A protein surface that sets greasy side chains next to charges and exposed backbone poses a double problem: a binder must cover the nonpolar parts without stranding polar groups that water would otherwise satisfy. The target here, an OB domain-containing protein from a Blastocatellia bacterium, presents such a surface to a helical minibinder of 89 residues. Structures and binding outcomes alike come from computation, with no experimental measurement behind them.

Target sequence: MLISQLNADPLRRKDKNVTVTGVVRATYQTPFAFFTIEDATGTMFCRTNVELPLPGAHIKVDGKLFIGIPEGCSLPLMLVDEKTRSYVAHTNACGLNGCEFATKNSQEIAA

Starting binder: MDEFERELMRRYRNFRRRINRLAREEGFSPPETEMFDEKLEDGREFMEEEFRRYRDTMSRRRREELFNFVFALIYNSFYNYIRRRRRQQ

Predicted starting complex, target first:
């Protein structure tokens, strides 16, 4: 689903499974491991329990939409709690700005 | 519900009135008005549930931050809807 669709009615999707696909823009280690993912319509936070993706990776994230104050954080956030991650395989053209994985397969775990 | 939570809910009620007034000024249809009334009620229910669930562990500051966050979620949805609606006219 598009990030703009999540932003249009986020409270209805609270605690439900969502899927977003886009390019990783930034990663953070504190207060927990999380990253930003960008599609053509917006940007979304994703929290993860596994290794952070590299910036520029084009991924699909399946997870639960969290809305509230995460443990270890003093401010409320909306984020996708990642359950599974897939790296998008590209053949020729990628429409997402800054996607670097269309021609590189440097990840040890390739989908 | 304590007095601080009642004050935040009063602020939310005033926000709801403002949104409904702006929707009327923009000429929202009854379905459009109902759509945003539902979002506003979802926000009220979310805040009330979170306040009740965490009353003994959520400070006044955190409750106010939660209120501000819900306010921003709905305001951004409303504002972006108006911008899109105006472009289609």
């Amino acid at each position: 689903m598009l990030i703009s669709q999540l932003n249009a009615d986020p409270l209805r999707r609270k605690d439900k499974n969502v899927t977003v696909t886009g390019v990783v823009r930034a990663t953070y280690q504190t207060p927990f491991a999380f990253f930003t993912i960008e599609d053509a319509t917006g940007t979304m936070f994703c929290r993860t329990n596994v290794e952070l993706p590299l910036p520029g990776a084009h991924i699909k994230v399946d997870g639960k939409l969290f809305i509230g104050i995460p443990e270890g954080c003093s401010l409320p956030l909306m984020l996708v709690d990642e359950k599974t991650r897939s790296y998008v395989a590209h053949t020729n053209a990628c429409g997402l700005n800054g996607c670097e994985f269309a021609t590189k397969n440097s990840q040890e775990i390739a989908a | 519900m304590d007095e601080f939570e009642r004050e935040l809910m009063r602020r939310y009620r005033n926000f709801r009135r403002r949104i409904n007034r702006l929707a009327r000024e923009e000429g929202f249809s009854p379905p459009e008005t109902e759509m945003f009334d539902e979002k506003l009620e979802d926000g009220r229910e979310f805040m009330e549930e979170e306040f009740r669930r965490y009353r003994d562990t959520m400070s006044r500051r955190r409750r106010e931050e939660l209120f501000n966050f819900v306010f921003a979620l709905i305001y951004n949805s409303f504002y972006n809807y108006i911008r899109r609606r105006r472009r289609q006219q």

On the target, a short helix carrying A8, P10 and L11 lies beside strands bearing I67, L77 and M78 and loops bearing I69, L75 and P76. The charged D9, R12 and K14 are close by. The starting binder meets this site with its second and third helices. Each mutant is compared with the parent, meaning the best design so far.

Once F69Y is made, the binder is predicted to grip the target about as tightly as the parent does. In the binder's third helix, F69 rests against target I67, P76, L77 and M78. Tyrosine keeps P76 and L77, gives up packing on I67 and M78, and forms a hydrogen bond to the M78 backbone. The polar gain plausibly offsets the lost packing, and the parent stays.

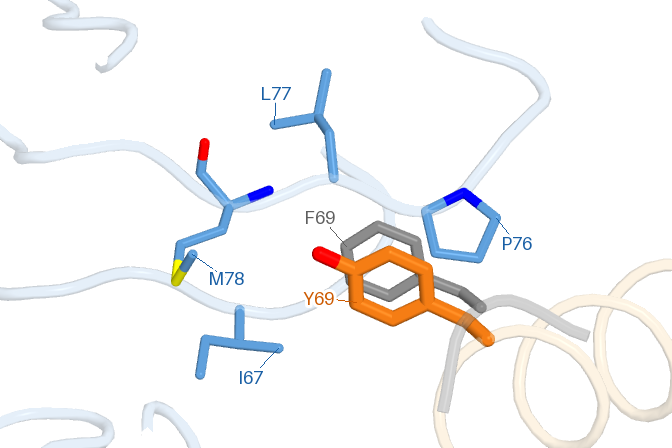
F69Y beside target I67, P76, L77 and M78, with the old side chain in gray, the new one in orange and target residues in blue. The close-ups each come from a single predicted structure, whose polar contacts are dashed; only those that persist from model to model count as bonds in the text.

The L73F mutant is expected to lose much of its affinity. Binder L73, one turn along the same helix, lies against target P10, whereas the phenylalanine version cannot be placed on the target with confidence. Both side chains are nonpolar, so the likely trouble is the size and rigidity of the ring.

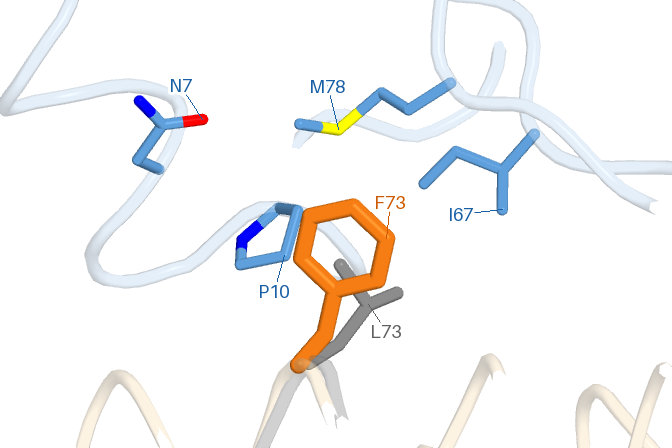
L73F with target N7, P10, I67 and M78.

Per the model, F69V probably impairs recognition severely. The binder's ring spans target I67, P76, L77 and M78, and with valine no reliable complex emerges. Since tyrosine is tolerated, the position seems to need the reach and broad face of an aromatic side chain.

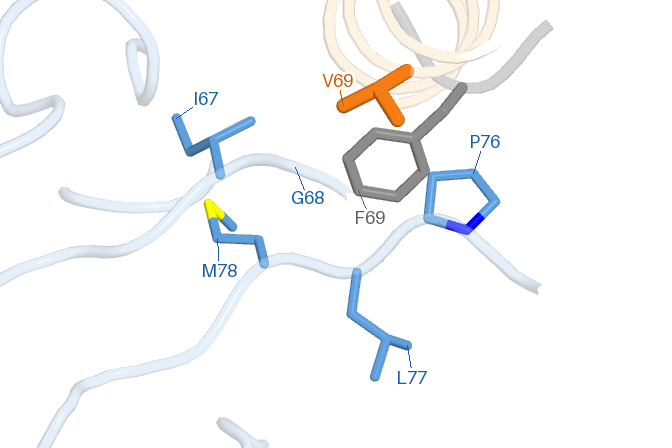
F69V with target I67, G68, P76, L77 and M78.

There is reason to expect that M9E makes binding stronger. The position lies in the binder's first helix, and neither methionine nor glutamate holds a steady contact with the target. New packing appears elsewhere, with binder D42 and V70 against target L11 and binder S77 against target A8. Glutamate may favor a slightly different seating of the helices, though the contacts do not show how. M9E is carried forward in the new parent.

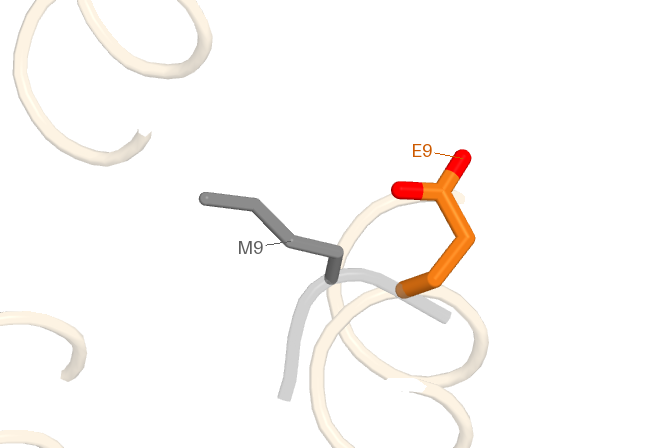
M9E, with no target residue near enough to be drawn.

With K39Y, the binder is predicted to hold the target far more loosely than the parent does. K39, in the binder's second helix, forms a salt bridge with target D9 and a hydrogen bond to the backbone of target A8. The mutant has no dependable binding pose. Tyrosine lacks both the charge and the flexibility that presumably let lysine serve these partners together.

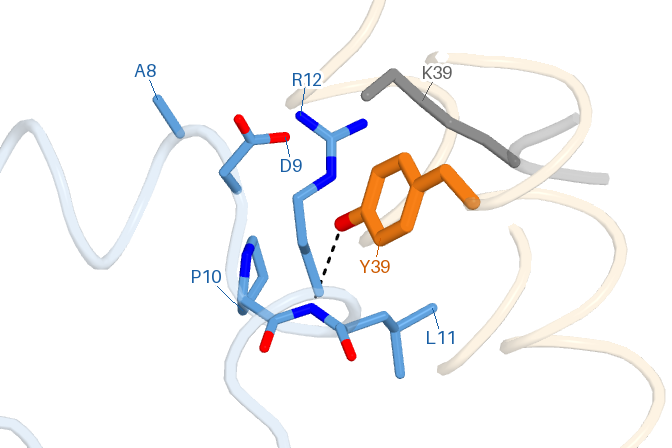
K39Y with target A8, D9, P10, L11 and R12.

The V70L mutant is computed to suffer a large loss of affinity. Binder V70, in the third helix, touches target L11, and leucine leaves the complex without a settled arrangement. The edit adds just one carbon and moves the branch point outward, which suggests that there is little spare room here.

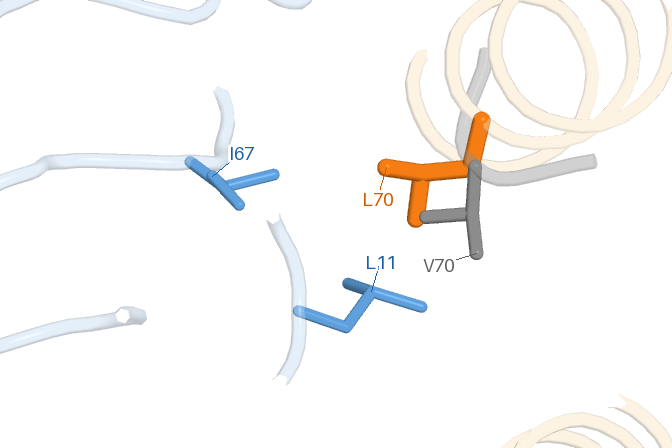
V70L, laid onto the parent's pose, with target L11 and I67.

In the model, E50Q probably leaves recognition intact. E50, in the binder's second helix, only grazes target K14. Glutamine makes no lasting contact, and binder V70 also slips off target L11. The negative charge apparently contributes little despite the nearby lysine, and the parent is retained.

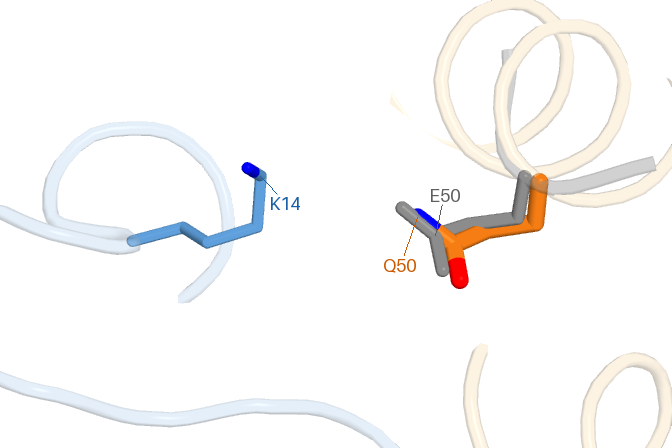
E50Q with target K14.

L73V can be expected to make binding much weaker. In the current parent, binder L73 packs against target P10, I67 and M78, bridging the short helix and the strands. Valine yields no trustworthy pose and is probably too short to make that bridge. Taken with the phenylalanine result, this points to a space that selects for shape as well as greasiness.

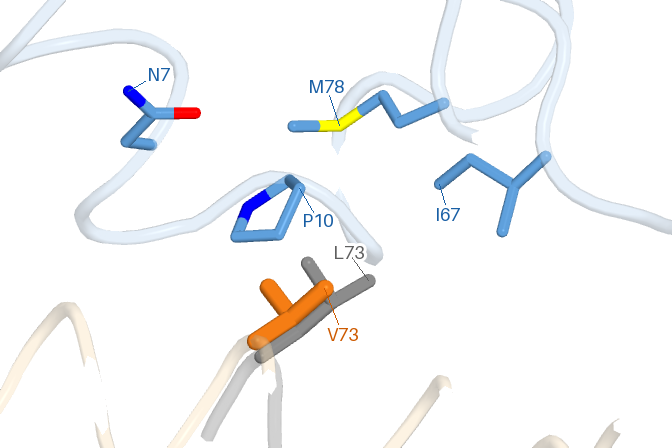
L73V with target N7, P10, I67 and M78.

Once S77L is made, the predicted grip is far looser than the parent's. S77, farther along the binder's third helix, sits against target A8 and hydrogen-bonds to its backbone. The leucine mutant finds no convincing position on the target. Leucine removes the hydroxyl and adds bulk at a point of close approach, and either change could be responsible.

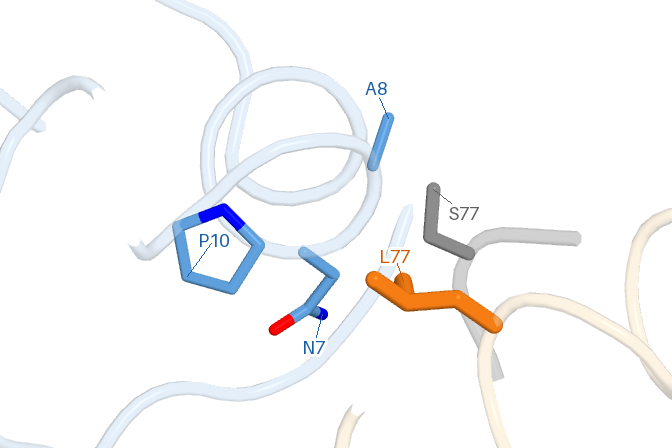
S77L with target N7, A8 and P10.

The L66N mutant is predicted to lose affinity heavily. In the parent, L66 of the binder's third helix lies over target G68, where the absence of a side chain lets a nonpolar group approach the backbone. Asparagine merely brushes target I69 and P76, and binder V70 loses its contact with target L11. A shorter, polar amide seems a poor cover for this patch.

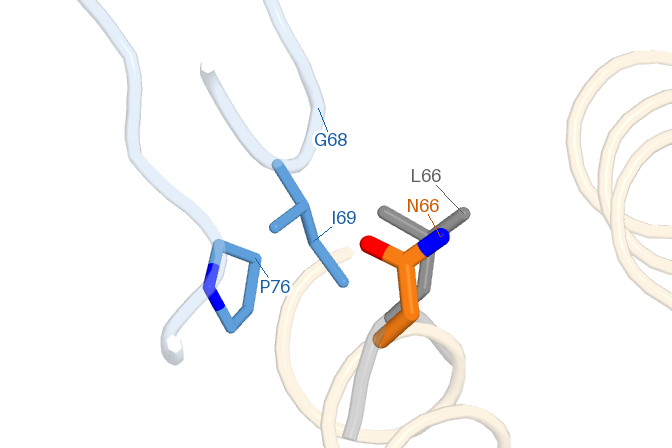
L66N with target G68, I69 and P76.

By the model's account, S77D probably does great harm to recognition. The binder's serine donates a hydrogen bond to the backbone of target A8, and with aspartate the binding mode becomes uncertain. A carboxylate cannot act as a donor, and it may be repelled by target D9. As both leucine and aspartate fare badly, a small hydroxyl-bearing side chain appears to be what fits.

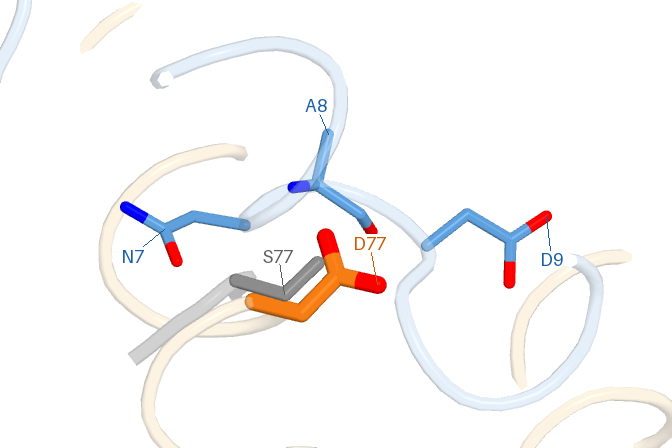
S77D with target N7, A8 and D9.

There is reason to expect that E50D makes binding weaker. The binder's faint touch on target K14 disappears, but it also disappears with the tolerated glutamine, so that loss does not explain the result. Aspartate is shorter than either and less at home in a helix, which may unsettle this part of the binder.

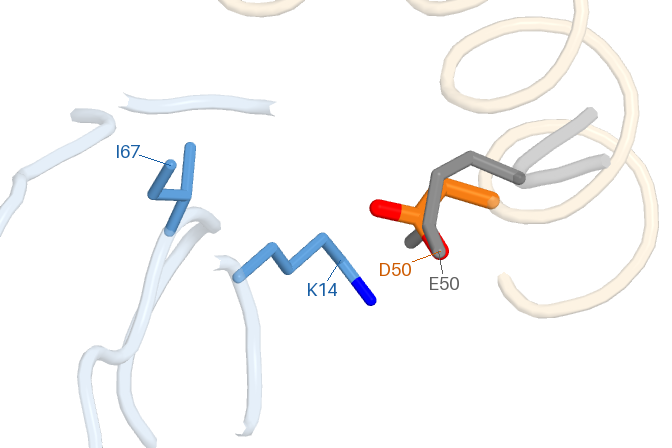
E50D with target K14 and I67.

When L73F is made again, now alongside M9E, the binder is predicted to grip far more loosely than the parent. Leucine here contacts target P10, I67 and M78, while phenylalanine once more gives no reliable complex. The same result in both backgrounds supports the inference that the ring is a poor fit.

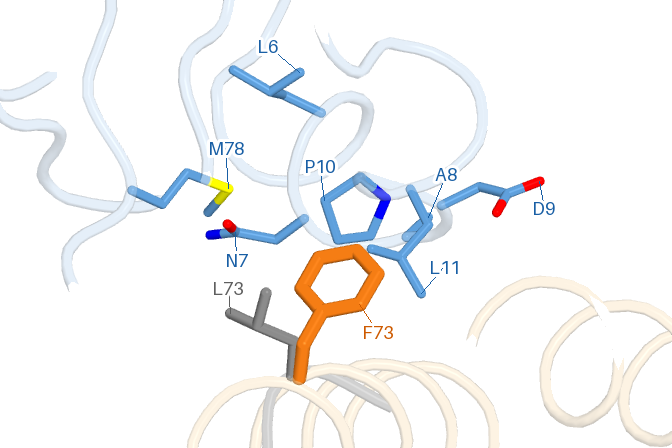
L73F, laid onto the parent's pose, with target N7, A8, P10, L11 and M78 among the residues drawn.

The I74R mutant is expected to lose a great deal of affinity. Binder I74, in the third helix, packs against target L11, and the arginine version cannot be seated with any certainty. A charged group is costly to strip of water, and a leucine surface offers it no partner, which is a likely reason for the loss.

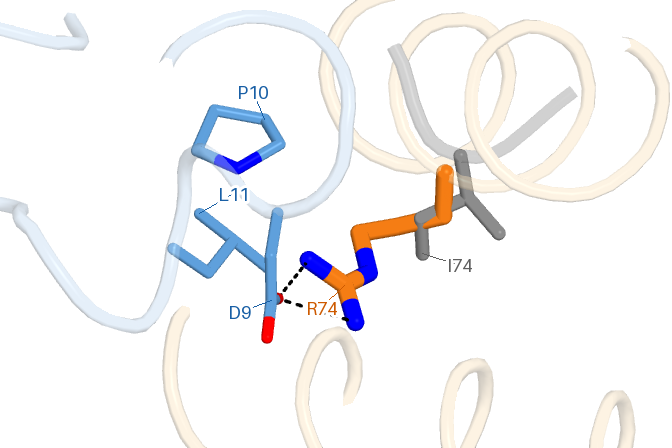
I74R with target D9, P10 and L11.

Per the model, L66V probably impairs recognition sharply. Binder L66 covers target G68, whereas valine produces no well-defined pose. Valine is nonpolar, so the polarity of asparagine cannot be the whole story at this position. Both replacements are shorter than leucine and less favorable in a helix, suggesting that reach or helical stability matters.

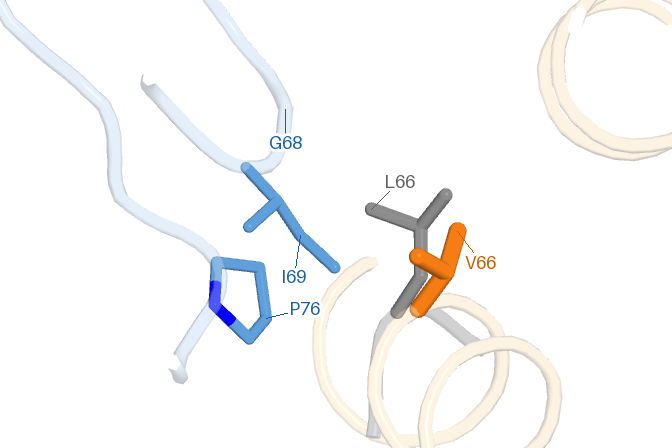
L66V with target G68, I69 and P76.

There is reason to expect that R62M makes binding much stronger. R62, early in the binder's third helix, leans on target I69 and hydrogen-bonds to the backbone of target C73. Methionine keeps the I69 packing and gives up the hydrogen bond, while binder D42 loses contact with target L11. The useful part of arginine may have been its nonpolar stem, which methionine mimics without bringing a charge against isoleucine. R62M joins M9E in the new parent.

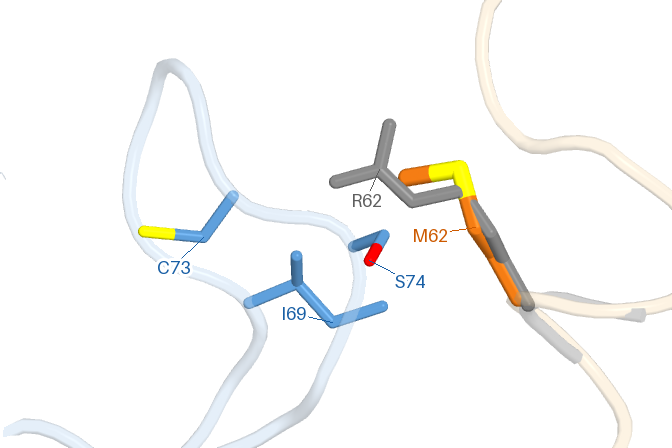
R62M with target I69, C73 and S74.

After E64N, the binder is predicted to grip much more loosely than the parent does. Neither residue at this third-helix position has a steady contact with the target. Elsewhere, binder L66 leaves target G68, binder L73 leaves target I67, and binder I74 leaves target L11. Asparagine is a weaker helix former than glutamate and may disturb the helix that carries these residues, but the link is unproven.

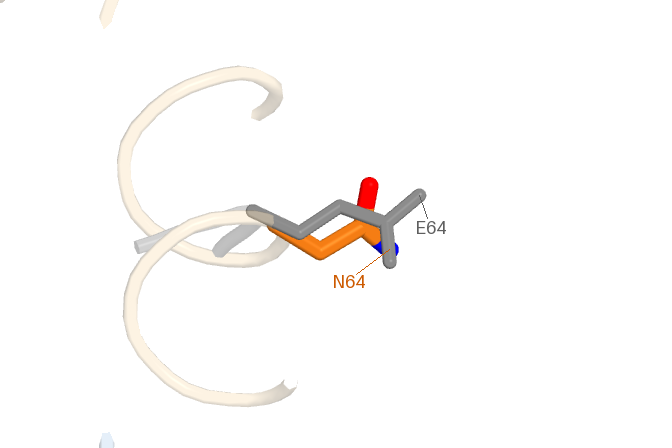
E64N, with no target residue within drawing range.

The N20F mutant is computed to lose affinity by a wide margin. This position in the binder's first helix makes no sustained target contact before or after the edit, and the only contact lost is between binder L73 and target I67. That does little to explain so large a drop. A bulky ring might alter how the binder's own helices pack.

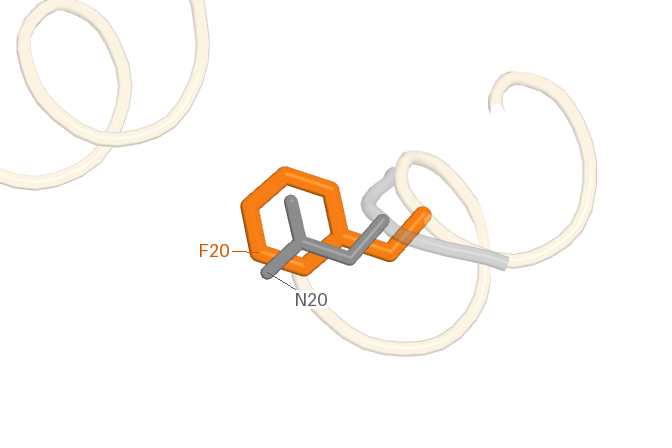
N20F, with no target residue close enough to show.

Per the model, F71Q probably enhances recognition. Although the position is in the binder's third helix, neither phenylalanine nor glutamine engages the target steadily. The mutant loses the same packing on target G68, I67 and L11 that E64N does, with the opposite outcome, so those contacts account for neither result. Glutamine may simply suit the binder's own fold better. F71Q is kept.

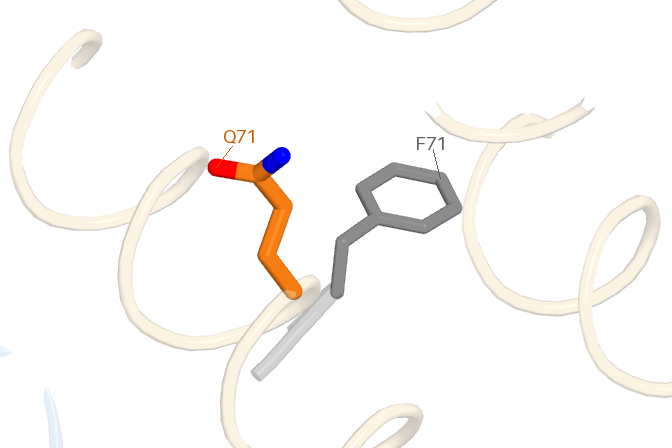
F71Q, with no target residue near enough to appear.

The best design overall combines M9E, R62M and F71Q. It is predicted to bind far better than the starting binder, and its interface is modelled with confidence.

Final binder: MDEFERELERRYRNFRRRINRLAREEGFSPPETEMFDEKLEDGREFMEEEFRRYRDTMSRRMREELFNFVQALIYNSFYNYIRRRRRQQ

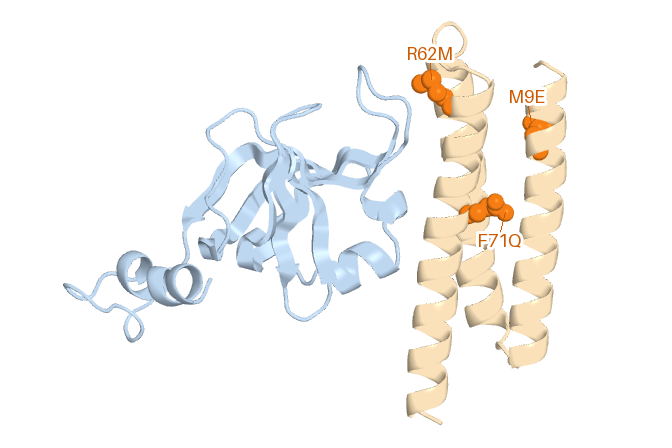
The final complex, with the target in pale blue, the binder in pale orange and the side chains that differ from the start as orange spheres.

For this target, the predictions favor a closely fitted nonpolar stripe along the binder's third helix. Position 62 does better with flexible, uncharged methionine, which in the final design lies against target I69 and S74. Leucine suits position 66, beside target P76, and position 73, over target P10. Position 69 calls for an aromatic ring, phenylalanine or tyrosine, on the patch around target P76, L77 and M78. Binder V70 and I74 are best left as they are, even though their contacts with target L11 come and go. Binder F46, on target L11, K14 and I67, and binder E65, on target L75 and P76, extend the interface, but neither has been varied.

At the polar edge, the predictions favor lysine at binder position 39, pairing with target D9, and serine at 77, with both hydrogen-bonding to the backbone of target A8. They argue against shortening binder residues 66, 69 or 73, enlarging 70, 73 or 77, placing arginine at 74, or trading the lysine at 39 for tyrosine. Positions with little or no target contact matter too: the model prefers glutamate at 9 and glutamine at 71, and disfavors phenylalanine at 20, aspartate at 50 and asparagine at 64, perhaps because the helices must hold their shape to present the side chains that meet the target.